# Substitutions in a nanobody against a halobacterial GIY-YIG protein

The target is a GIY-YIG domain-containing protein from Halobacteria.

Target sequence: MEAHQLTRERVRHVVSEDQSGFYRLGYVLNGRFHTTYVGRSDTCLQRRLLVHVRESWQEAFVARPAENKAEAYRMECLFYHLEQPDLGNKIHPGKPDGVSAECPYCLQEAAIANSSTTTTTITNAD

Starting nanobody, numbered sequentially rather than by an antibody scheme: QVQLVESGGGLVQPGGSLRLSCAASRSLSDLFGVGWYRQAPGKERESVASHIRGSITRYADSVKGRFTISRDNAKNTVYLQMNSLKPEDTAVYYCTTIRRGGQPDSWGQGTQVTVSS

Backbone model:
Amino acid sequence: MEAHQLTRERVRHVVSEDQSGFYRLGYVLNGRFHTTYVGRSDTCLQRRLLVHVRESWQEAFVARPAENKAEAYRMECLFYHLEQPDLGNKIHPGKPDGVSAECPYCLQEAAIANSSTTTTTITNAD
Amino acid sequence: QVQLVESGGGLVQPGGSLRLSCAASRSLSDLFGVGWYRQAPGKERESVASHIRGSITRYADSVKGRFTISRDNAKNTVYLQMNSLKPEDTAVYYCTTIRRGGQPDSWGQGTQVTVSS
Repeated sequence: MEAHQLTRERVRHVVSEDQSGFYRLGYVLNGRFHTTYVGRSDTCLQRRLLVHVRESWQEAFVARPAENKAEAYRMECLFYHLEQPDLGNKIHPGKPDGVSAECPYCLQEAAIANSSTTTTTITNAD
Repeated sequence: QVQLVESGGGLVQPGGSLRLSCAASRSLSDLFGVGWYRQAPGKERESVASHIRGSITRYADSVKGRFTISRDNAKNTVYLQMNSLKPEDTAVYYCTTIRRGGQPDSWGQGTQVTVSS
């Protein structure tokens, strides 16, 4: 995924209206994107990113549309776990309305922490 | 907790300058970032300038080239130098601390800036 400047014009060009998806905010240093925040929108990714243009310090973003809010949630959770400890998120992603599945990466981490003899690890990633 | 106190607002004519100050109750070197936000009547609050980890600065497009954020660690004070002021710069300006996640954390009480003939 390609990083873009976090500007009104760039967000409107790159991200479609009425599209769910997930995003990462951060900065570019030495040609590399550094993630400092992850998030999602269940309904309109463009609108969520436009709020960040107005309110956030980050200069760049990466965005990816999702087929539905459950996939957007799963991808947000994935990057929340992968990008530690460098993230500035205060809390774990919240589950969307109408989605019953838990974050699979929290389940995987808990299973590893609770038992060194357990041979089965549950993950949503294939 | 960090207490922030803004000063330096006022009435100024278009094309004029103001320097806003923000005194912090904690050492600025202990903070991830500091910044200035503004809110005009009937508008949503917006980021104006941010100073992150001593070297990264970001400005809203509408103020770039006209406004400069800086700090004086010895005085524990953050500044916003505002040049070439326009009527659309009229707002309450807030000093804030900024978290790595991008959201402001602690807020000052705000100082009014009015740019009018």

The structures and binding changes described here are a computational model's predictions, not experimental observations.

## R100S + Q103L

The first variant, R100S + Q103L, is less likely to bind than the starting nanobody, by the model. Both substitutions lie in CDR3, the third of the nanobody's binding loops. One trades a long, positively charged side chain for a small polar one, and the other replaces an amide with a hydrocarbon. Neither sequence can be placed reliably on the target, so no contacts explain the decline. The starting sequence remains the working design.

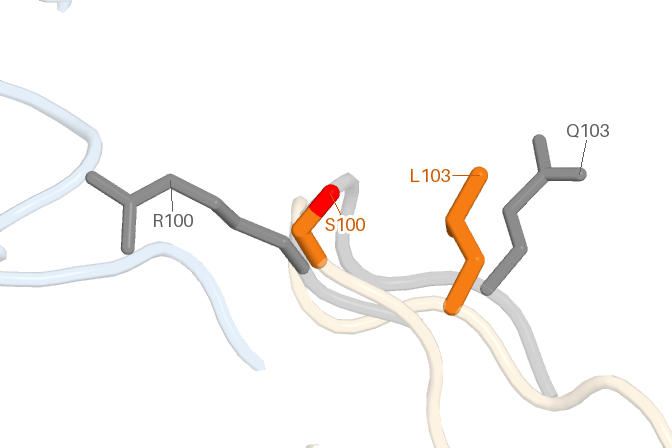
R100S + Q103L, with the old binder laid onto the new pose, old side chains in gray and new ones in orange; target residues, blue in other close-ups, are too distant to be drawn. The close-ups each come from a single predicted structure, whose polar contacts are dashed; only those that persist from model to model count as bonds in the text.

## I98L + G102Q

With I98L + G102Q, also in CDR3, predicted binding is weaker. Leucine moves the branch point of the side chain at position 98, while glutamine adds a polar side chain where glycine has none. The binding geometry is still uncertain, and the loss cannot be assigned to either substitution. Neither is kept.

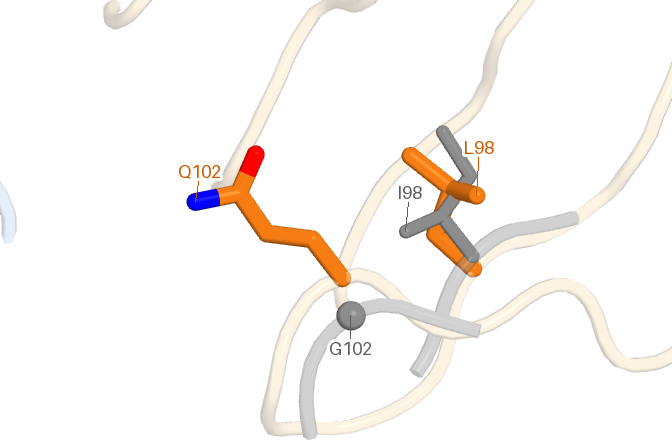
I98L + G102Q, with the old binder laid onto the new pose and no target residue near enough to be drawn.

## R58K

R58K, in the binder's CDR2, is predicted to be neutral. Lysine preserves the positive charge but ends in a compact amine instead of arginine's broad guanidinium group. With no dependable arrangement of the complex before or after, the result says little about what position 58 needs. The working design is unchanged.

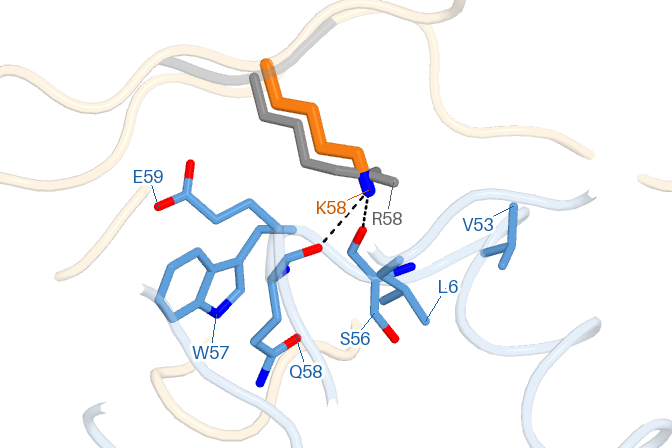
R58K, shown with target residues Leu6, Val53, Ser56, Trp57, Gln58 and Glu59.

## R100K + G102P

The CDR3 pair R100K + G102P makes predicted binding much stronger, and the nanobody now takes a defined position on the target. Binder Lys100 uses its backbone to hydrogen-bond with target Thr36 and Gln58. It also lies against target Thr36, Asp86 and Leu87, forms a salt bridge with Asp86 and hydrogen-bonds to that residue's backbone. Binder Pro102 rests against target Tyr37 and His52.

Lysine plausibly suits this site because its hydrocarbon stem can pack while its charged tip reaches the aspartate. Proline restricts the backbone, which may hold the loop in a useful shape, and its ring offers a nonpolar surface to aromatic neighbors. Because the substitutions arrive together, their shares of the gain are unknown. Both enter the working design.

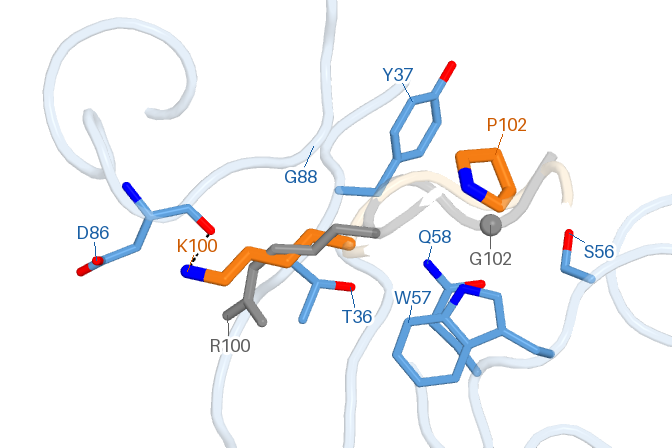
R100K + G102P, shown with target residues Thr36, Tyr37, Ser56, Trp57, Gln58, Asp86 and Gly88.

## P102L

P102L is predicted to be strongly deleterious. In the working design, this CDR3 proline touches target Tyr37 and His52; with leucine, the model no longer settles on a placement for the nanobody. Leucine is also nonpolar, so hydrophobicity alone seems insufficient. Proline's compact shape or its constraint on the backbone is probably what matters, and Pro102 stays.

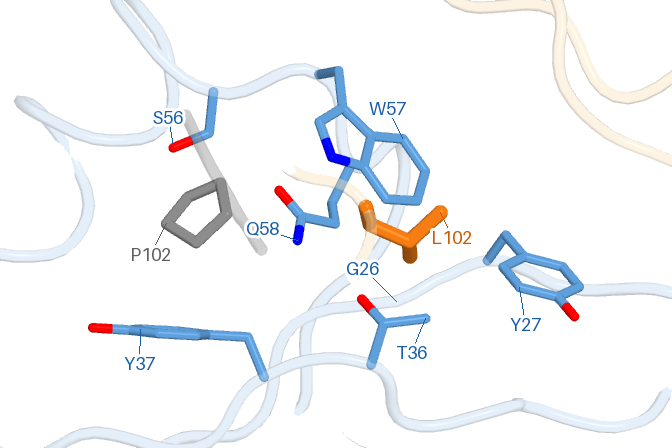
P102L laid onto the earlier design's pose, with target residues including Tyr27, Thr36, Tyr37 and Trp57.

## I98L

With I98L alone, the nanobody is more likely to bind, by the model. This CDR3 position lies against target Trp57 both before and after, so the gain involves no new partner. Isoleucine branches next to the backbone and leucine one carbon farther out, which may let leucine fit the indole ring more comfortably.

The same substitution was part of the unfavorable I98L + G102Q, made in a different background. A losing pair therefore does not rule out each of its members. Leu98 joins Lys100 and Pro102 in the working design.

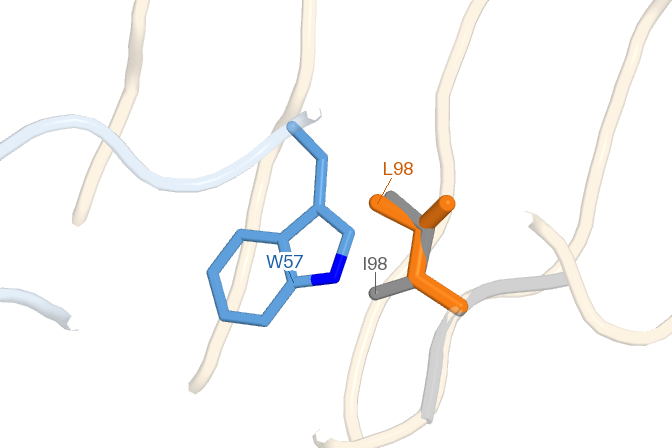
I98L, shown with target Trp57.

## R58K + R99K

Predicted binding is essentially unchanged by R58K + R99K. In CDR2, binder Arg58 hydrogen-bonds to the backbone of target Leu6, Val53, Ser56 and Gln58 and lies against Glu59. Lysine keeps the bonds to Ser56 and Gln58 and touches Gln58 and Glu59, but gives up the bonds to Leu6 and Val53. Nearby, binder Ile56 loses its contact with target Glu59.

In CDR3, position 99 bonds to target Trp57 through its own backbone, which lysine does just as arginine did. These conservative changes apparently preserve enough of the interface, but they offer no advantage and are not carried forward.

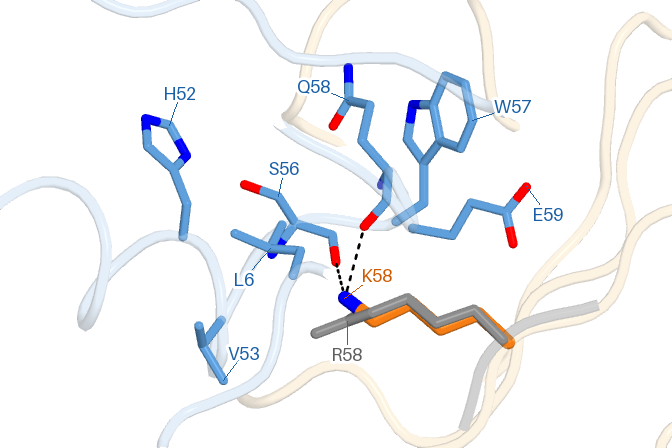
R58K, shown with target residues Leu6, His52, Val53, Ser56, Trp57, Gln58 and Glu59.

## G101I

G101I leaves the nanobody far less likely to bind, by the model. Binder Gly101 sits between Lys100 and Pro102 in CDR3 and makes a backbone hydrogen bond to target Trp57. The isoleucine variant has no reliable docking arrangement.

Glycine fits tight spaces and adopts backbone angles that are costly for other residues, especially those branched near the backbone. Either crowding or loop strain could account for the loss. The working design keeps Gly101.

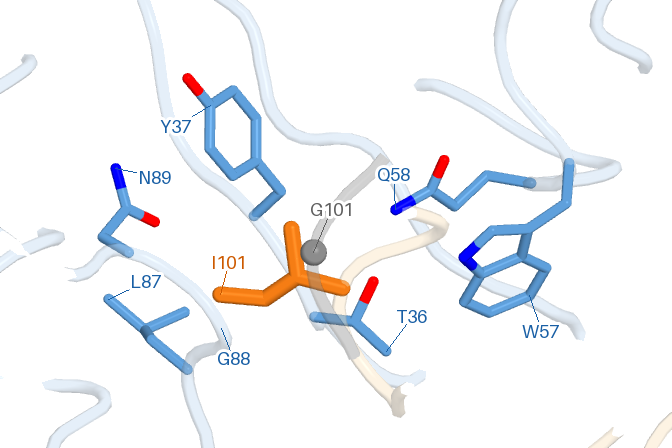
G101I laid onto the earlier design's pose, with target residues Thr36, Tyr37, Trp57, Gln58, Leu87, Gly88 and Asn89.

## I56Y

Predicted binding is much weaker with I56Y, in CDR2. Binder Ile56 nestles against target Tyr27, Leu29 and Glu59. Tyrosine still reaches Tyr27 and Glu59, but exchanges Leu29 for Trp57.

That exchange does not by itself explain so large a drop. One possibility is that the bigger, rigid ring fits poorly and disturbs the neighboring packing, even though it gains an aromatic partner. The substitution is dropped.

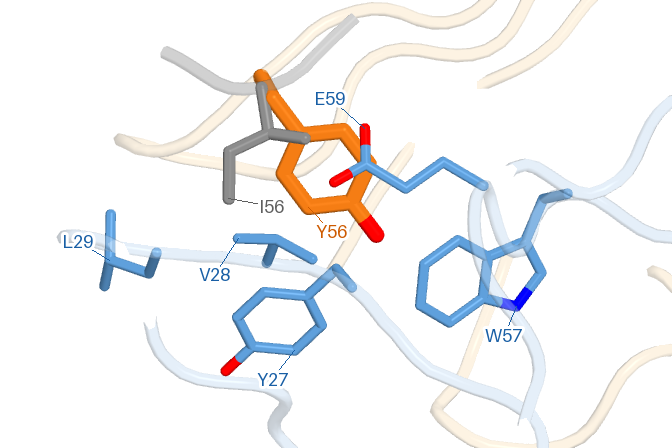
I56Y, shown with target residues Tyr27, Val28, Leu29, Trp57 and Glu59.

## I56S

At the same position, I56S is predicted to be neutral. Serine gives up isoleucine's packing against target Tyr27, Leu29 and Glu59 and forms a hydrogen bond with Glu59 instead. The polar contact may compensate for the lost nonpolar surface. Taken with the tyrosine result, this suggests that position 56 tolerates a smaller side chain more readily than a larger one. The working design retains Ile56.

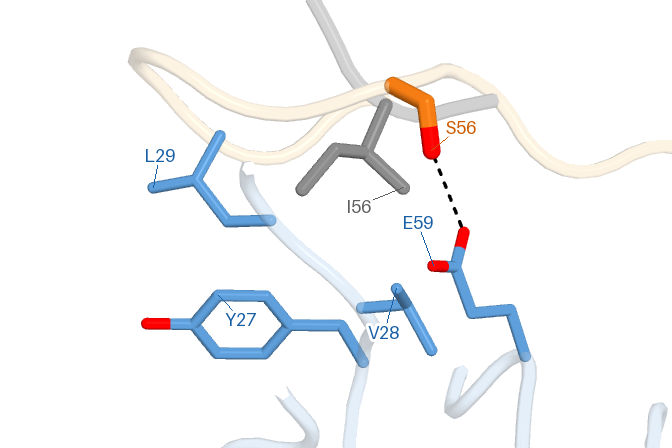
I56S, shown with target residues Tyr27, Val28, Leu29 and Glu59.

## R53S + P102N

The variant R53S + P102N is far less likely to bind, by the model, and its position on the target becomes uncertain. In the working design, CDR2 Arg53 both hydrogen-bonds to target Tyr27 and lies against it, a reach that serine probably lacks. In CDR3, asparagine removes the proline ring that meets target Tyr37 and His52.

Given the P102L result, losing proline could be enough to cause the decline, but this pair cannot show how much Arg53 matters. Neither change is adopted.

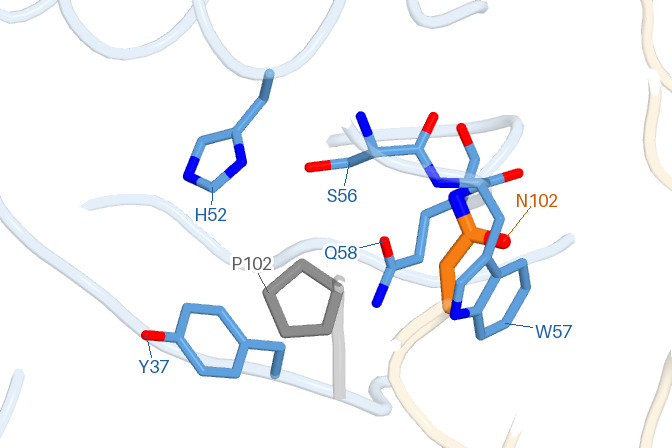
P102N laid onto the earlier design's pose, with target residues Tyr37, His52, Ser56, Trp57 and Gln58.

## R99L + G101W

Together, R99L + G101W are predicted to be strongly deleterious. Both original CDR3 residues hydrogen-bond to target Trp57 through their backbones, and the variant yields no trustworthy complex in which to check those bonds.

A backbone contact can still depend on the side chain, which affects how closely the loop approaches. Tryptophan at position 101 may cause the same trouble as isoleucine, although removing the charge at position 99 could contribute too. Arg99 and Gly101 remain.

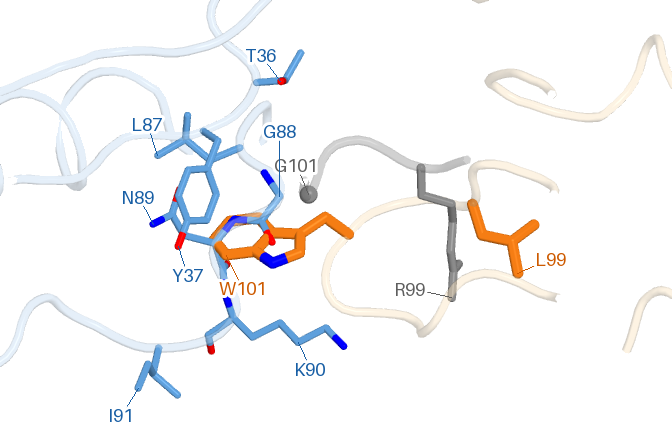
R99L + G101W laid onto the earlier design's pose, with target residues Thr36, Tyr37, Leu87, Gly88, Asn89, Lys90 and Ile91.

## R58I

R58I makes predicted binding much weaker. Binder Arg58 reaches from CDR2 to the target backbone at Leu6, Val53, Ser56 and Gln58, whereas the isoleucine variant cannot be placed with confidence.

Backbone carbonyl oxygens accept hydrogen bonds and attract positive groups. Isoleucine's side chain is shorter, uncharged and unable to donate a hydrogen bond, which probably explains why it fails where lysine is tolerated. Arg58 is retained.

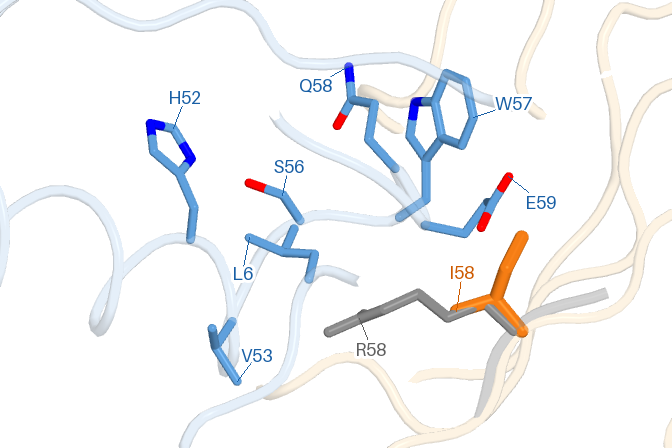
R58I laid onto the earlier design's pose, with target residues Leu6, His52, Val53, Ser56, Trp57, Gln58 and Glu59.

## R58Y + G101R

By the model, R58Y + G101R is much less likely to bind. The pair replaces both the CDR2 arginine that engages the target backbone and the CDR3 glycine that bonds to target Trp57, and no clear binding geometry survives.

Net charge is preserved, since one arginine leaves as another arrives, so overall charge is evidently not enough. Either substitution could be damaging, and this variant does not separate them. Both are discarded.

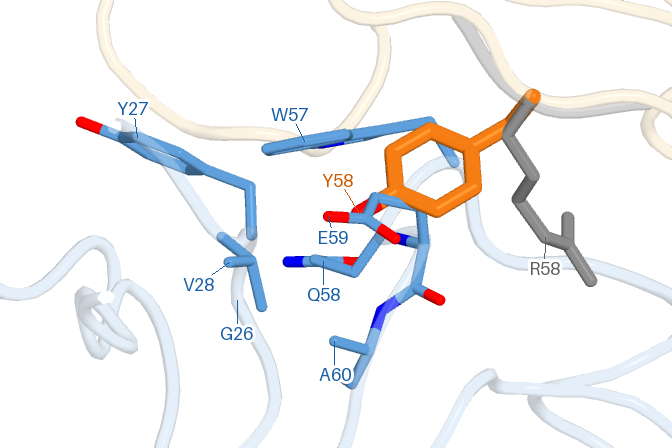
R58Y laid onto the earlier design's pose, with target residues Gly26, Tyr27, Val28, Trp57, Gln58, Glu59 and Ala60.

## R53Y + R58Q

With R53Y + R58Q, both in CDR2, predicted binding is far weaker. The original arginines contact target Tyr27 and the target backbone, respectively, but the variant's complex is too uncertain for its contacts to be read.

Glutamine can donate hydrogen bonds, yet it is neutral and shorter than arginine or lysine. The result fits a need for reach and positive charge at position 58, though tyrosine at position 53 may also be responsible. The working design keeps both arginines.

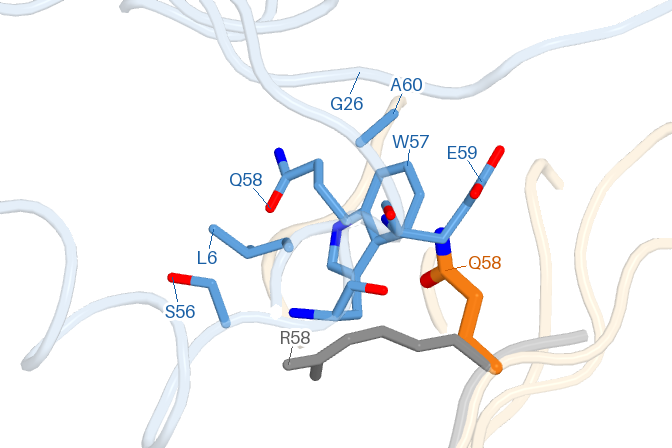
R58Q laid onto the earlier design's pose, with target residues Leu6, Gly26, Ser56, Trp57, Gln58, Glu59 and Ala60.

## R58Y

On its own, R58Y is predicted to be strongly deleterious. The arginine that bonds to the target backbone and lies along Glu59 is gone, and the nanobody again lacks a dependable placement. A hydroxyl on a rigid, uncharged ring seems a poor replacement for a flexible, positive donor.

This variant shows that R58Y is sufficient for a large predicted loss without G101R, though it does not show that G101R is harmless. Arg58 stays.

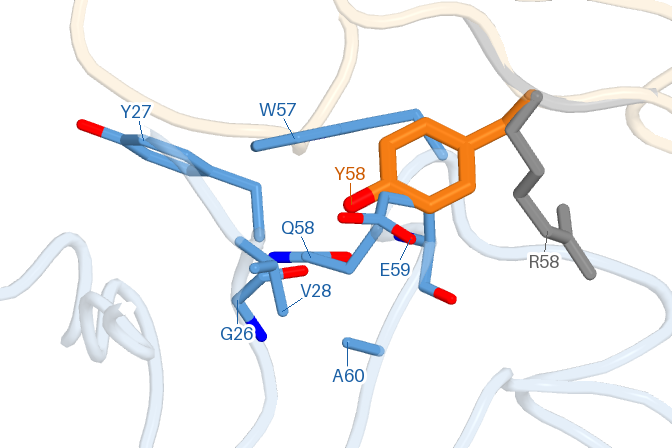
R58Y laid onto the earlier design's pose, with target residues including Tyr27, Trp57, Gln58 and Glu59.

## The final design: I98L + R100K + G102P

The best design overall carries I98L + R100K + G102P, all in CDR3. Its predicted binding is much stronger than that of the starting nanobody, although confidence in the modelled interface is only moderate.

Final sequence: QVQLVESGGGLVQPGGSLRLSCAASRSLSDLFGVGWYRQAPGKERESVASHIRGSITRYADSVKGRFTISRDNAKNTVYLQMNSLKPEDTAVYYCTTLRKGPQPDSWGQGTQVTVSS

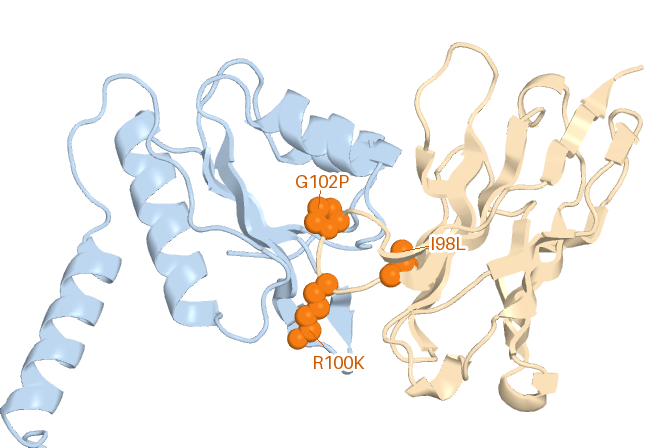
The whole final complex, with the target in pale blue, the binder in pale orange and the side chains changed by I98L + R100K + G102P as orange spheres.

## What this target wants from a binder

The predictions favor nonpolar packing around target Trp57 and Tyr27. Binder Phe32 in CDR1 and Ile52 in CDR2 touch both rings, Leu98 lies against Trp57, and Arg53 meets Tyr27. The framework also participates, with binder Tyr37, Glu46 and Ser47 contacting the target helix at Arg54 and Glu55. Of these binder positions, only 98 is tested alone, and there leucine is preferred to isoleucine.

In CDR3, the favored sequence is Lys100, Gly101, Pro102: a long positive side chain for target Asp86, a glycine whose backbone bonds to target Trp57, and a compact ring against target Tyr37 and His52. Lysine's individual advantage over arginine at position 100 is unresolved. Position 99 acts through its backbone and appears to accept either residue.

In CDR2, the predictions favor a long, positively charged hydrogen-bond donor at position 58, either arginine or lysine, and a modestly sized residue at position 56, either isoleucine or serine. They argue against isoleucine or tyrosine at position 58, tyrosine at position 56, added bulk at position 101 and the loss of proline at position 102.